Interviewer: A histidine on one of the target's helices rests against a phenylalanine of our starting nanobody. The target is quinol monooxygenase YgiN from Jiangella.

Target sequence: MSEPFIFVSNHRVKEGRLEELCRLCREYADFVEANEPRAMGFRLSIDDDGPRLSHIIVQPDAAAMDEHLKMAHERIGAALELVDTTSVEVYGQPGPLLAEALRHNADMGVPVAIASERLGGFARPVAA

Starting nanobody: QVQLVESGGGLVQAGGSLRLSCAASGFTGSIFFMAWYRQAPGKEREWVAAISGSLDSTKYADSVKGRFTISRDNAKNTVYLQMNSLKPEDTAVYYCYVFGDGSYWGQGTQVTVSA

A model of the two together, with the target as the first chain:
Amino acid sequence: MSEPFIFVSNHRVKEGRLEELCRLCREYADFVEANEPRAMGFRLSIDDDGPRLSHIIVQPDAAAMDEHLKMAHERIGAALELVDTTSVEVYGQPGPLLAEALRHNADMGVPVAIASERLGGFARPVAA
Amino acid sequence: QVQLVESGGGLVQAGGSLRLSCAASGFTGSIFFMAWYRQAPGKEREWVAAISGSLDSTKYADSVKGRFTISRDNAKNTVYLQMNSLKPEDTAVYYCYVFGDGSYWGQGTQVTVSA
Repeated sequence: MSEPFIFVSNHRVKEGRLEELCRLCREYADFVEANEPRAMGFRLSIDDDGPRLSHIIVQPDAAAMDEHLKMAHERIGAALELVDTTSVEVYGQPGPLLAEALRHNADMGVPVAIASERLGGFARPVAA
Repeated sequence: QVQLVESGGGLVQAGGSLRLSCAASGFTGSIFFMAWYRQAPGKEREWVAAISGSLDSTKYADSVKGRFTISRDNAKNTVYLQMNSLKPEDTAVYYCYVFGDGSYWGQGTQVTVSA
């Protein structure tokens, strides 16, 4: 049975950019909801102590995550310009495109963790 | 079909400058970012600088901050690395890297900085 692929990233918001980032993030989330029907979950949140941005994506598989990178690349790039990435975590085996993005982040000194061995878990369907 | 061609390498004395170019061709999709890496003899390839594909946001390795500048010409799909105040430890093969619909590497261009 397929298992969700989970991507988590955290970012420090650059000085003076929080309001612009929040606007871009709302537009980015709307884009994903409208254009990526396979995405199972998508969350962007600013923590209360700010300004830190957290991003969580739940996908049905690694291929859906790679397709997300292709479809949303401009919005991802625009948001990334306003932040500094502080960590990335992946639960599952990344596909080729995400794997290269993760390697580039690691090259730049960002902590990257890939937890590809699943010990257990489940996802309940949403009740109709 | 995607090709990245580096140029501009050469021999230069310490304190000198070089400007590297990387011309990208054969792309059919968007580019997330472009970067320069380098590999000195007997060492692992290391990241040097990156520039976003759409917004010109730049990042640099600590060892080159203030001395190197990455830029791009969007019309030509070309990325540049202006290297000033060169040091012997900057001697390496410099590789262009493009990340977009895939991951692509150039053939490399040699930079040699003599004392």

How should we read the trials?

Designer: Structures and binding effects alike are predictions, not measurements, and may be mistaken. Each trial mutates the parent, the best design so far. Numbering runs sequentially along each chain, without an antibody scheme.

Interviewer: What does F33Y do in CDR1?

Designer: The modelled interaction gets stronger, making this the parent. Phenylalanine lies against target H104; tyrosine also reaches D107 and M108, hydrogen bonding to D107. The pose shifts, with binder Y97 engaging H104 as Y37 lets go, so the gain may go beyond the hydroxyl's own bond.

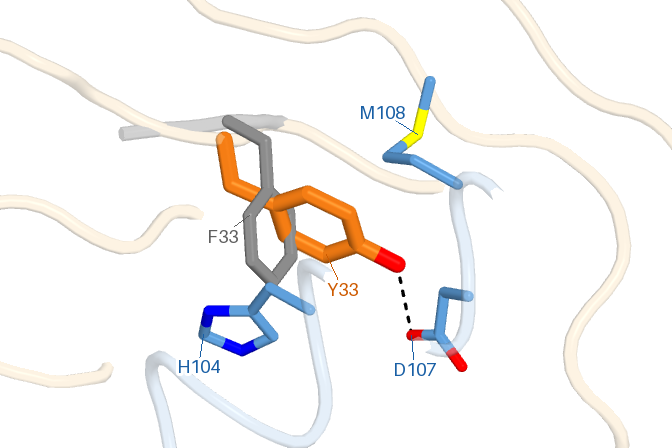
F33Y with the old binder laid onto the new pose, showing the old side chain in gray, the new in orange, and target H104, D107 and M108 in blue. Here and below, any dashes link polar atoms that lie close in one sampled model; a bond that most other predictions lack is treated as absent in the text.

Interviewer: And Y97T, in CDR3?

Designer: Its predicted effect is negative. Tyrosine hydrogen bonds to target E100 and H104 and leans on H104. Threonine, probably too short, makes no lasting contact.

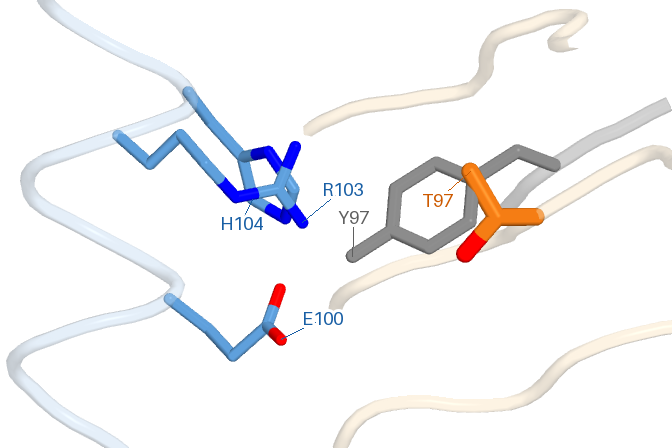
Y97T beside target E100, R103 and H104.

Interviewer: What about S57T, in CDR2?

Designer: The score is essentially unchanged, so the parent stays. Threonine settles against target M108, which serine only grazes, but that brings no evident benefit.

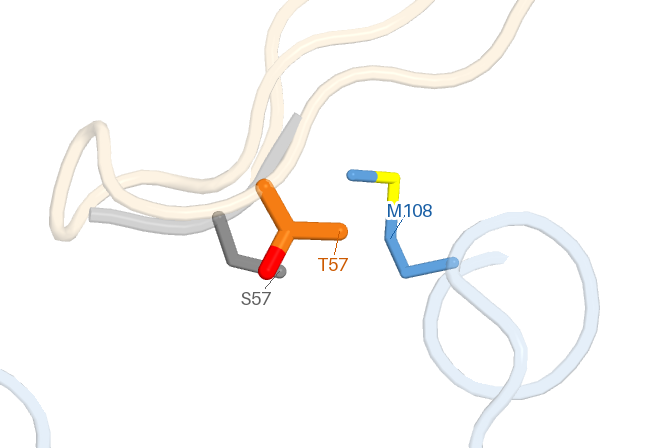
S57T beside target M108.

Interviewer: Suppose T28I, Y33N and Y97H come together?

Designer: The modelled interaction gets much weaker. Position 28 skims target E74 either way. Binder N33 keeps target H104 but loses D107 and M108, while H97 lacks the tyrosine's hydrogen bonds. Shrinking both tyrosines plausibly hurts, though the blame cannot be divided.

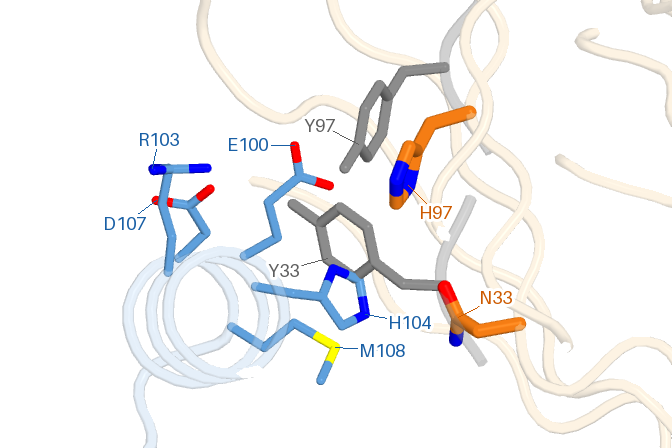
Y33N and Y97H with target E100, R103, H104, D107 and M108.

Interviewer: How about Y33H, Y97S and F99I?

Designer: That design is inferior by the score. Binder H33 retains only target H104, S97 has no stable partner, and I99 loses target L97. New contacts elsewhere, including binder Y37 bonding to target D107, apparently fail to compensate.

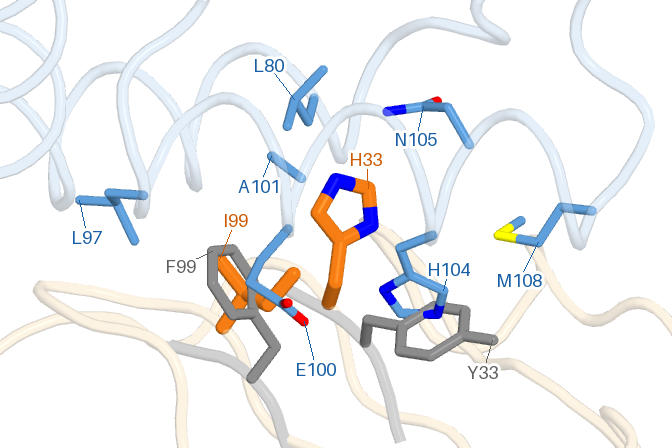
F99I and Y33H with target L80, L97, E100, A101, H104, N105 and M108.

Interviewer: What happens with Y33I?

Designer: The predicted effect is neutral, and the parent keeps tyrosine. Isoleucine holds target H104 but gives up D107 and M108. In a shifted pose, binder S30 moves its backbone bond from target H73 to E74, and binder Y37 bonds to H104. The tyrosine's bond to D107 therefore seems dispensable.

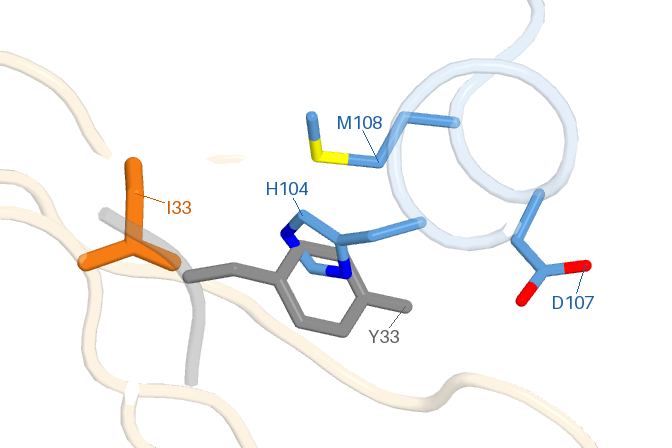
Y33I with target H104, D107 and M108.

Interviewer: And Y33F with T58R and G102R?

Designer: By the score, it is far inferior. Binder F33 loses target D107 and M108, R58 loses a faint touch on M108, and position 102 still only brushes target L97. The pose shifts too. Undoing the earlier tyrosine mutation may contribute, but the arginines' effects aren't isolated.

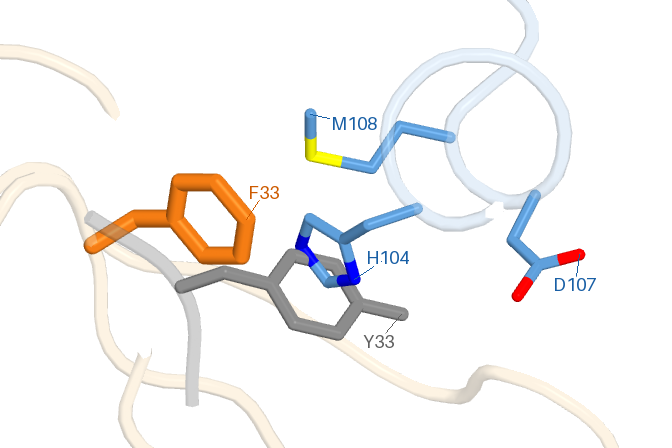
Y33F with target H104, D107 and M108.

Interviewer: What does D101P do in CDR3?

Designer: The modelled interaction holds level, so it isn't kept. Aspartate contacts target H73; proline adds L69, K70 and L97, while binder S30 loses its backbone bond to H73. Touching more residues need not improve a design.

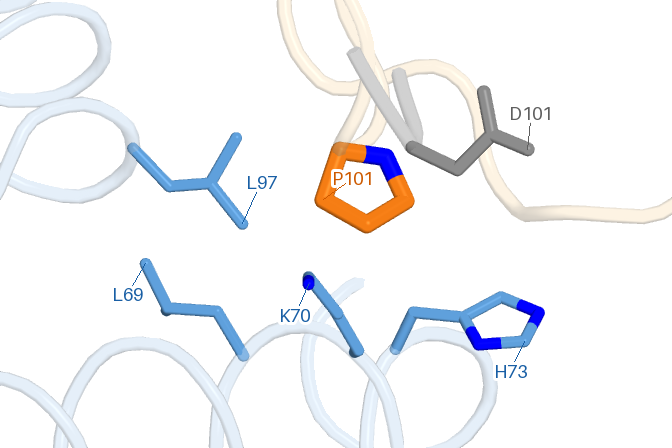
D101P among target L69, K70, H73 and L97.

Interviewer: And F99I by itself?

Designer: The predicted effect is strongly negative. This CDR3 phenylalanine spans target L97, E100, A101 and H104, and with isoleucine the binder cannot be placed reliably. A broad ring probably covers that helix better, although the contacts don't explain why the earlier triple containing F99I suffers less.

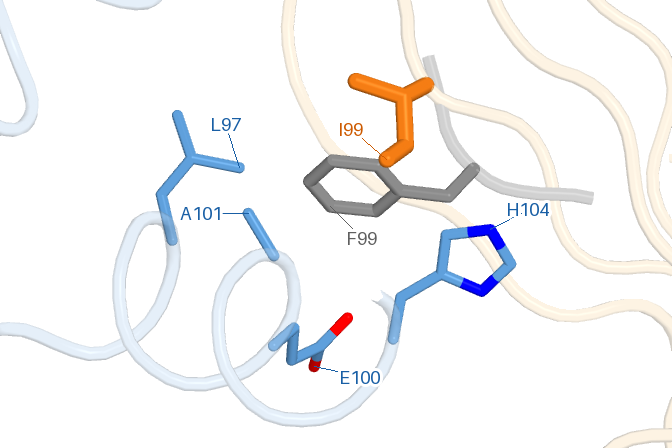
F99I with target L97, E100, A101 and H104.

Interviewer: What about F32W, in CDR1?

Designer: It is superior by the score and joins Y33 in the parent. Phenylalanine contacts target H73, I76, G77 and L80. Tryptophan trades G77 for L69 and hydrogen bonds to the H73 backbone. Its larger ring offers both a nonpolar face and an NH donor, which likely suits this patch.

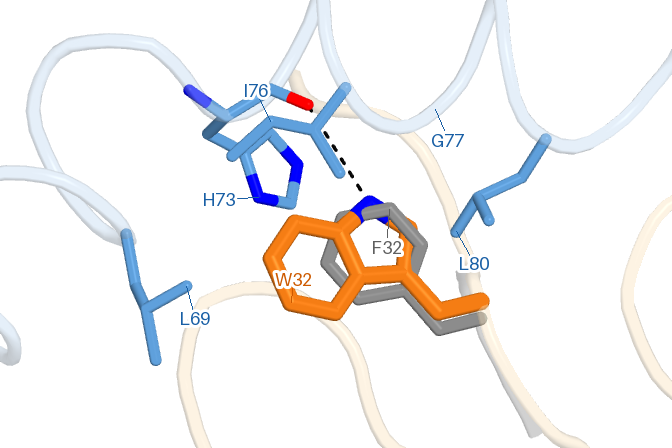
F32W among target L69, H73, I76, G77 and L80.

Interviewer: How do G29A, Y33I and G100A fare together?

Designer: The modelled interaction gets stronger, and all three carry forward. Binder A29 rests on target H73, which glycine only grazed; I33 keeps just M108; position 100 still hardly meets H73. Binder S30 gains hydrogen bonds to target E74, and W32 another to H73, though some contacts elsewhere disappear. Replacing glycines may steady the loops, but no single mutation can be credited.

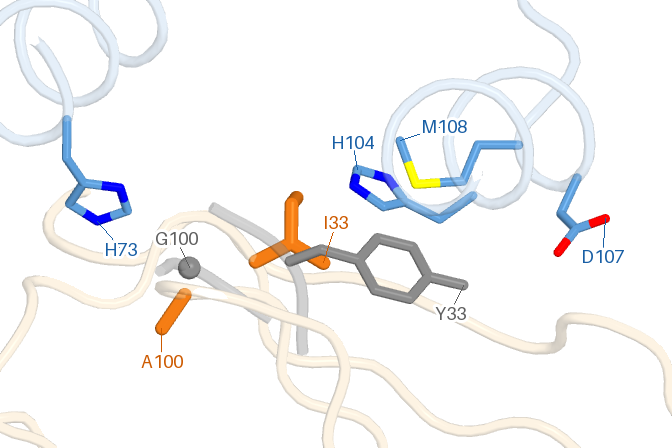
Y33I and G100A with target H73, H104, D107 and M108.

Interviewer: What does S54P do in CDR2?

Designer: It has a large negative predicted effect. Serine hydrogen bonds to target E81 through both backbone and side chain. Proline has neither an amide hydrogen nor a hydroxyl, which may be why no trustworthy pose emerges.

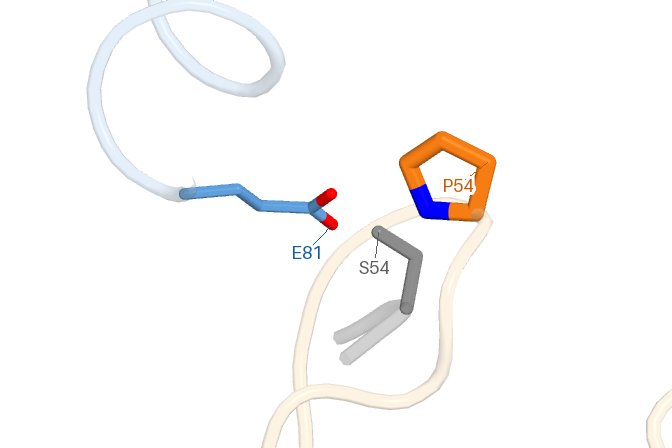
S54P beside target E81.

Interviewer: And S54A, Y97L and F99Y?

Designer: That combination is far inferior by the score. In the parent, these positions bond to target E81, lean on H104 and cover the helix around A101, respectively. The mutant's placement is too uncertain to say which change matters most.

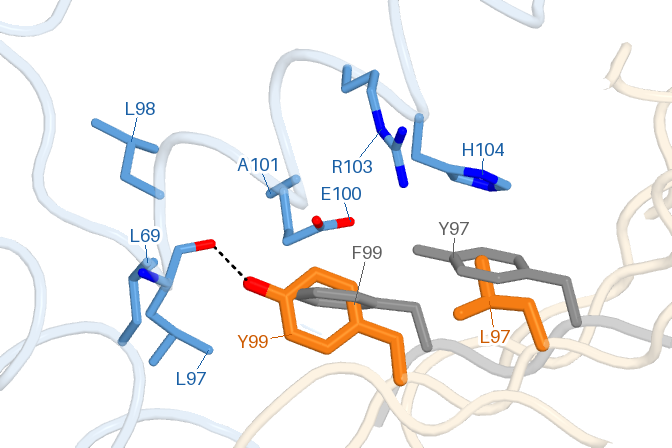
F99Y and Y97L with target L69, L97, L98, E100, A101, R103 and H104.

Interviewer: What comes of W32M?

Designer: A much weaker modelled interaction. Methionine still meets target H73, I76 and G77, but loses L80 and the hydrogen bonds to H73. Binder F99 also loses target E100 and H104. Hydrophobicity alone appears insufficient here.

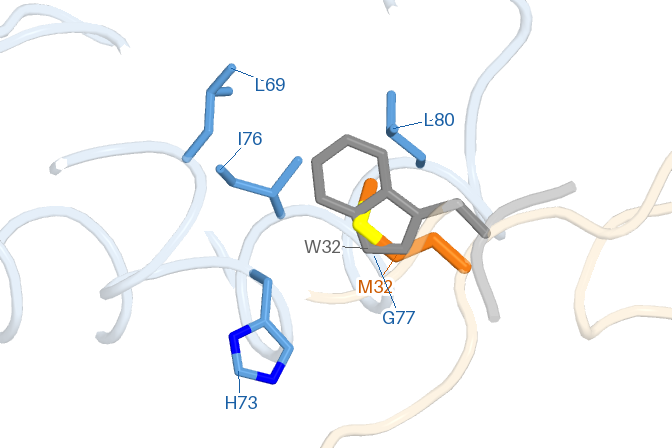
W32M among target L69, H73, I76, G77 and L80.

Interviewer: And L55N, in CDR2?

Designer: The predicted effect is sharply negative. Leucine lies against target E81 while its backbone bonds to it; asparagine sustains neither contact. Leucine's bulk may help hold the loop where its backbone can reach the carboxylate.

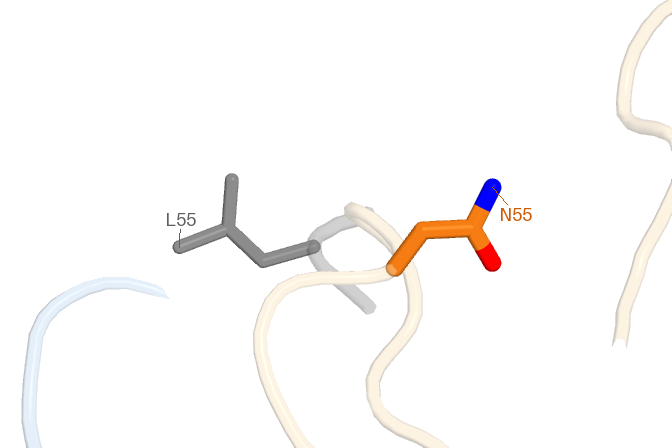
L55N with the old binder laid onto the new pose and no target residue near enough to draw.

Interviewer: What about S54F, D101R and S103K?

Designer: The modelled interaction weakens greatly. Binder F54 contacts target G77, L80 and E81 without serine's hydrogen bonds, while W32 loses G77 and L80, suggesting the rings compete. Binder R101 gains a bond to the target's K70 backbone, but K103 touches target E100 without serine's bond. Their separate effects are unknown.

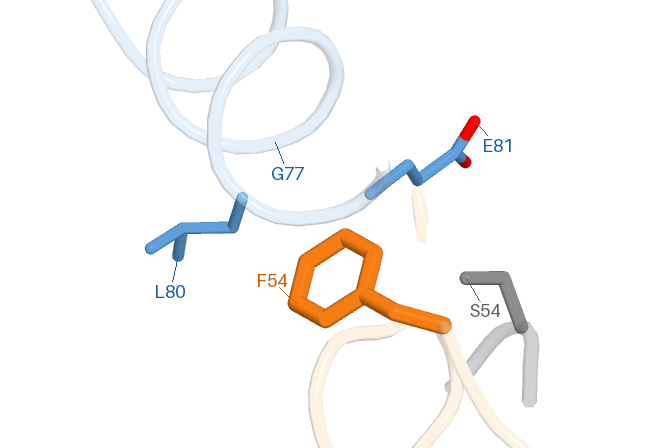
S54F with target G77, L80 and E81, the old binder laid onto the new pose.

Interviewer: And S30M, in CDR1?

Designer: By the score, it is greatly inferior. Serine's backbone bonds to target H73 and E74, and its hydroxyl to E74. Methionine merely rests against E74, and binder W32 loses a bond to H73, so a small polar residue probably supports the surrounding network.

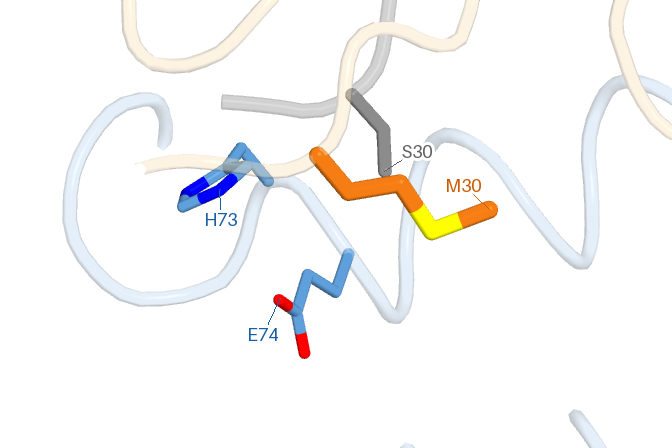
S30M beside target H73 and E74.

Interviewer: Which design comes out best overall?

Designer: The parent carrying G29A, F32W, F33I and G100A relative to the start. It is far superior to the starting nanobody by the score, and its interface is predicted with confidence.

Final sequence: QVQLVESGGGLVQAGGSLRLSCAASGFTASIWIMAWYRQAPGKEREWVAAISGSLDSTKYADSVKGRFTISRDNAKNTVYLQMNSLKPEDTAVYYCYVFADGSYWGQGTQVTVSA

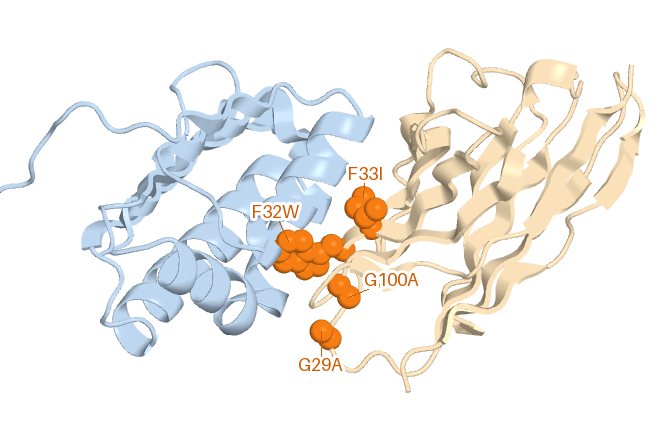
The whole final complex, with the target pale blue, the binder pale orange and side chains that differ from the start as orange spheres.

Interviewer: So what does this target want from a binder?

Designer: The predictions favor three contact regions. In CDR1, they prefer tryptophan at 32, covering target H73, I76, G77 and L80 while bonding to H73, and serine at 30, bonding to H73 and E74. Binder A29 and I33, with A100 in CDR3, are supported as a group; position 33 accepts tyrosine or isoleucine.

In CDR2, binder residues 52 to 55 surround target E81 with hydrogen bonds, favoring serine at 54 and leucine at 55. In CDR3, aromatic Y97 and F99 cover the target helix bearing H104, and S103 bonds to target E100. Framework Y37 and W47 extend the contact to target D107 and M108.

The predictions argue against shrinking the aromatics at 32, 97 and 99, putting proline at 54 or asparagine at 55, and trading the hydrogen bonds of small residues for bulk.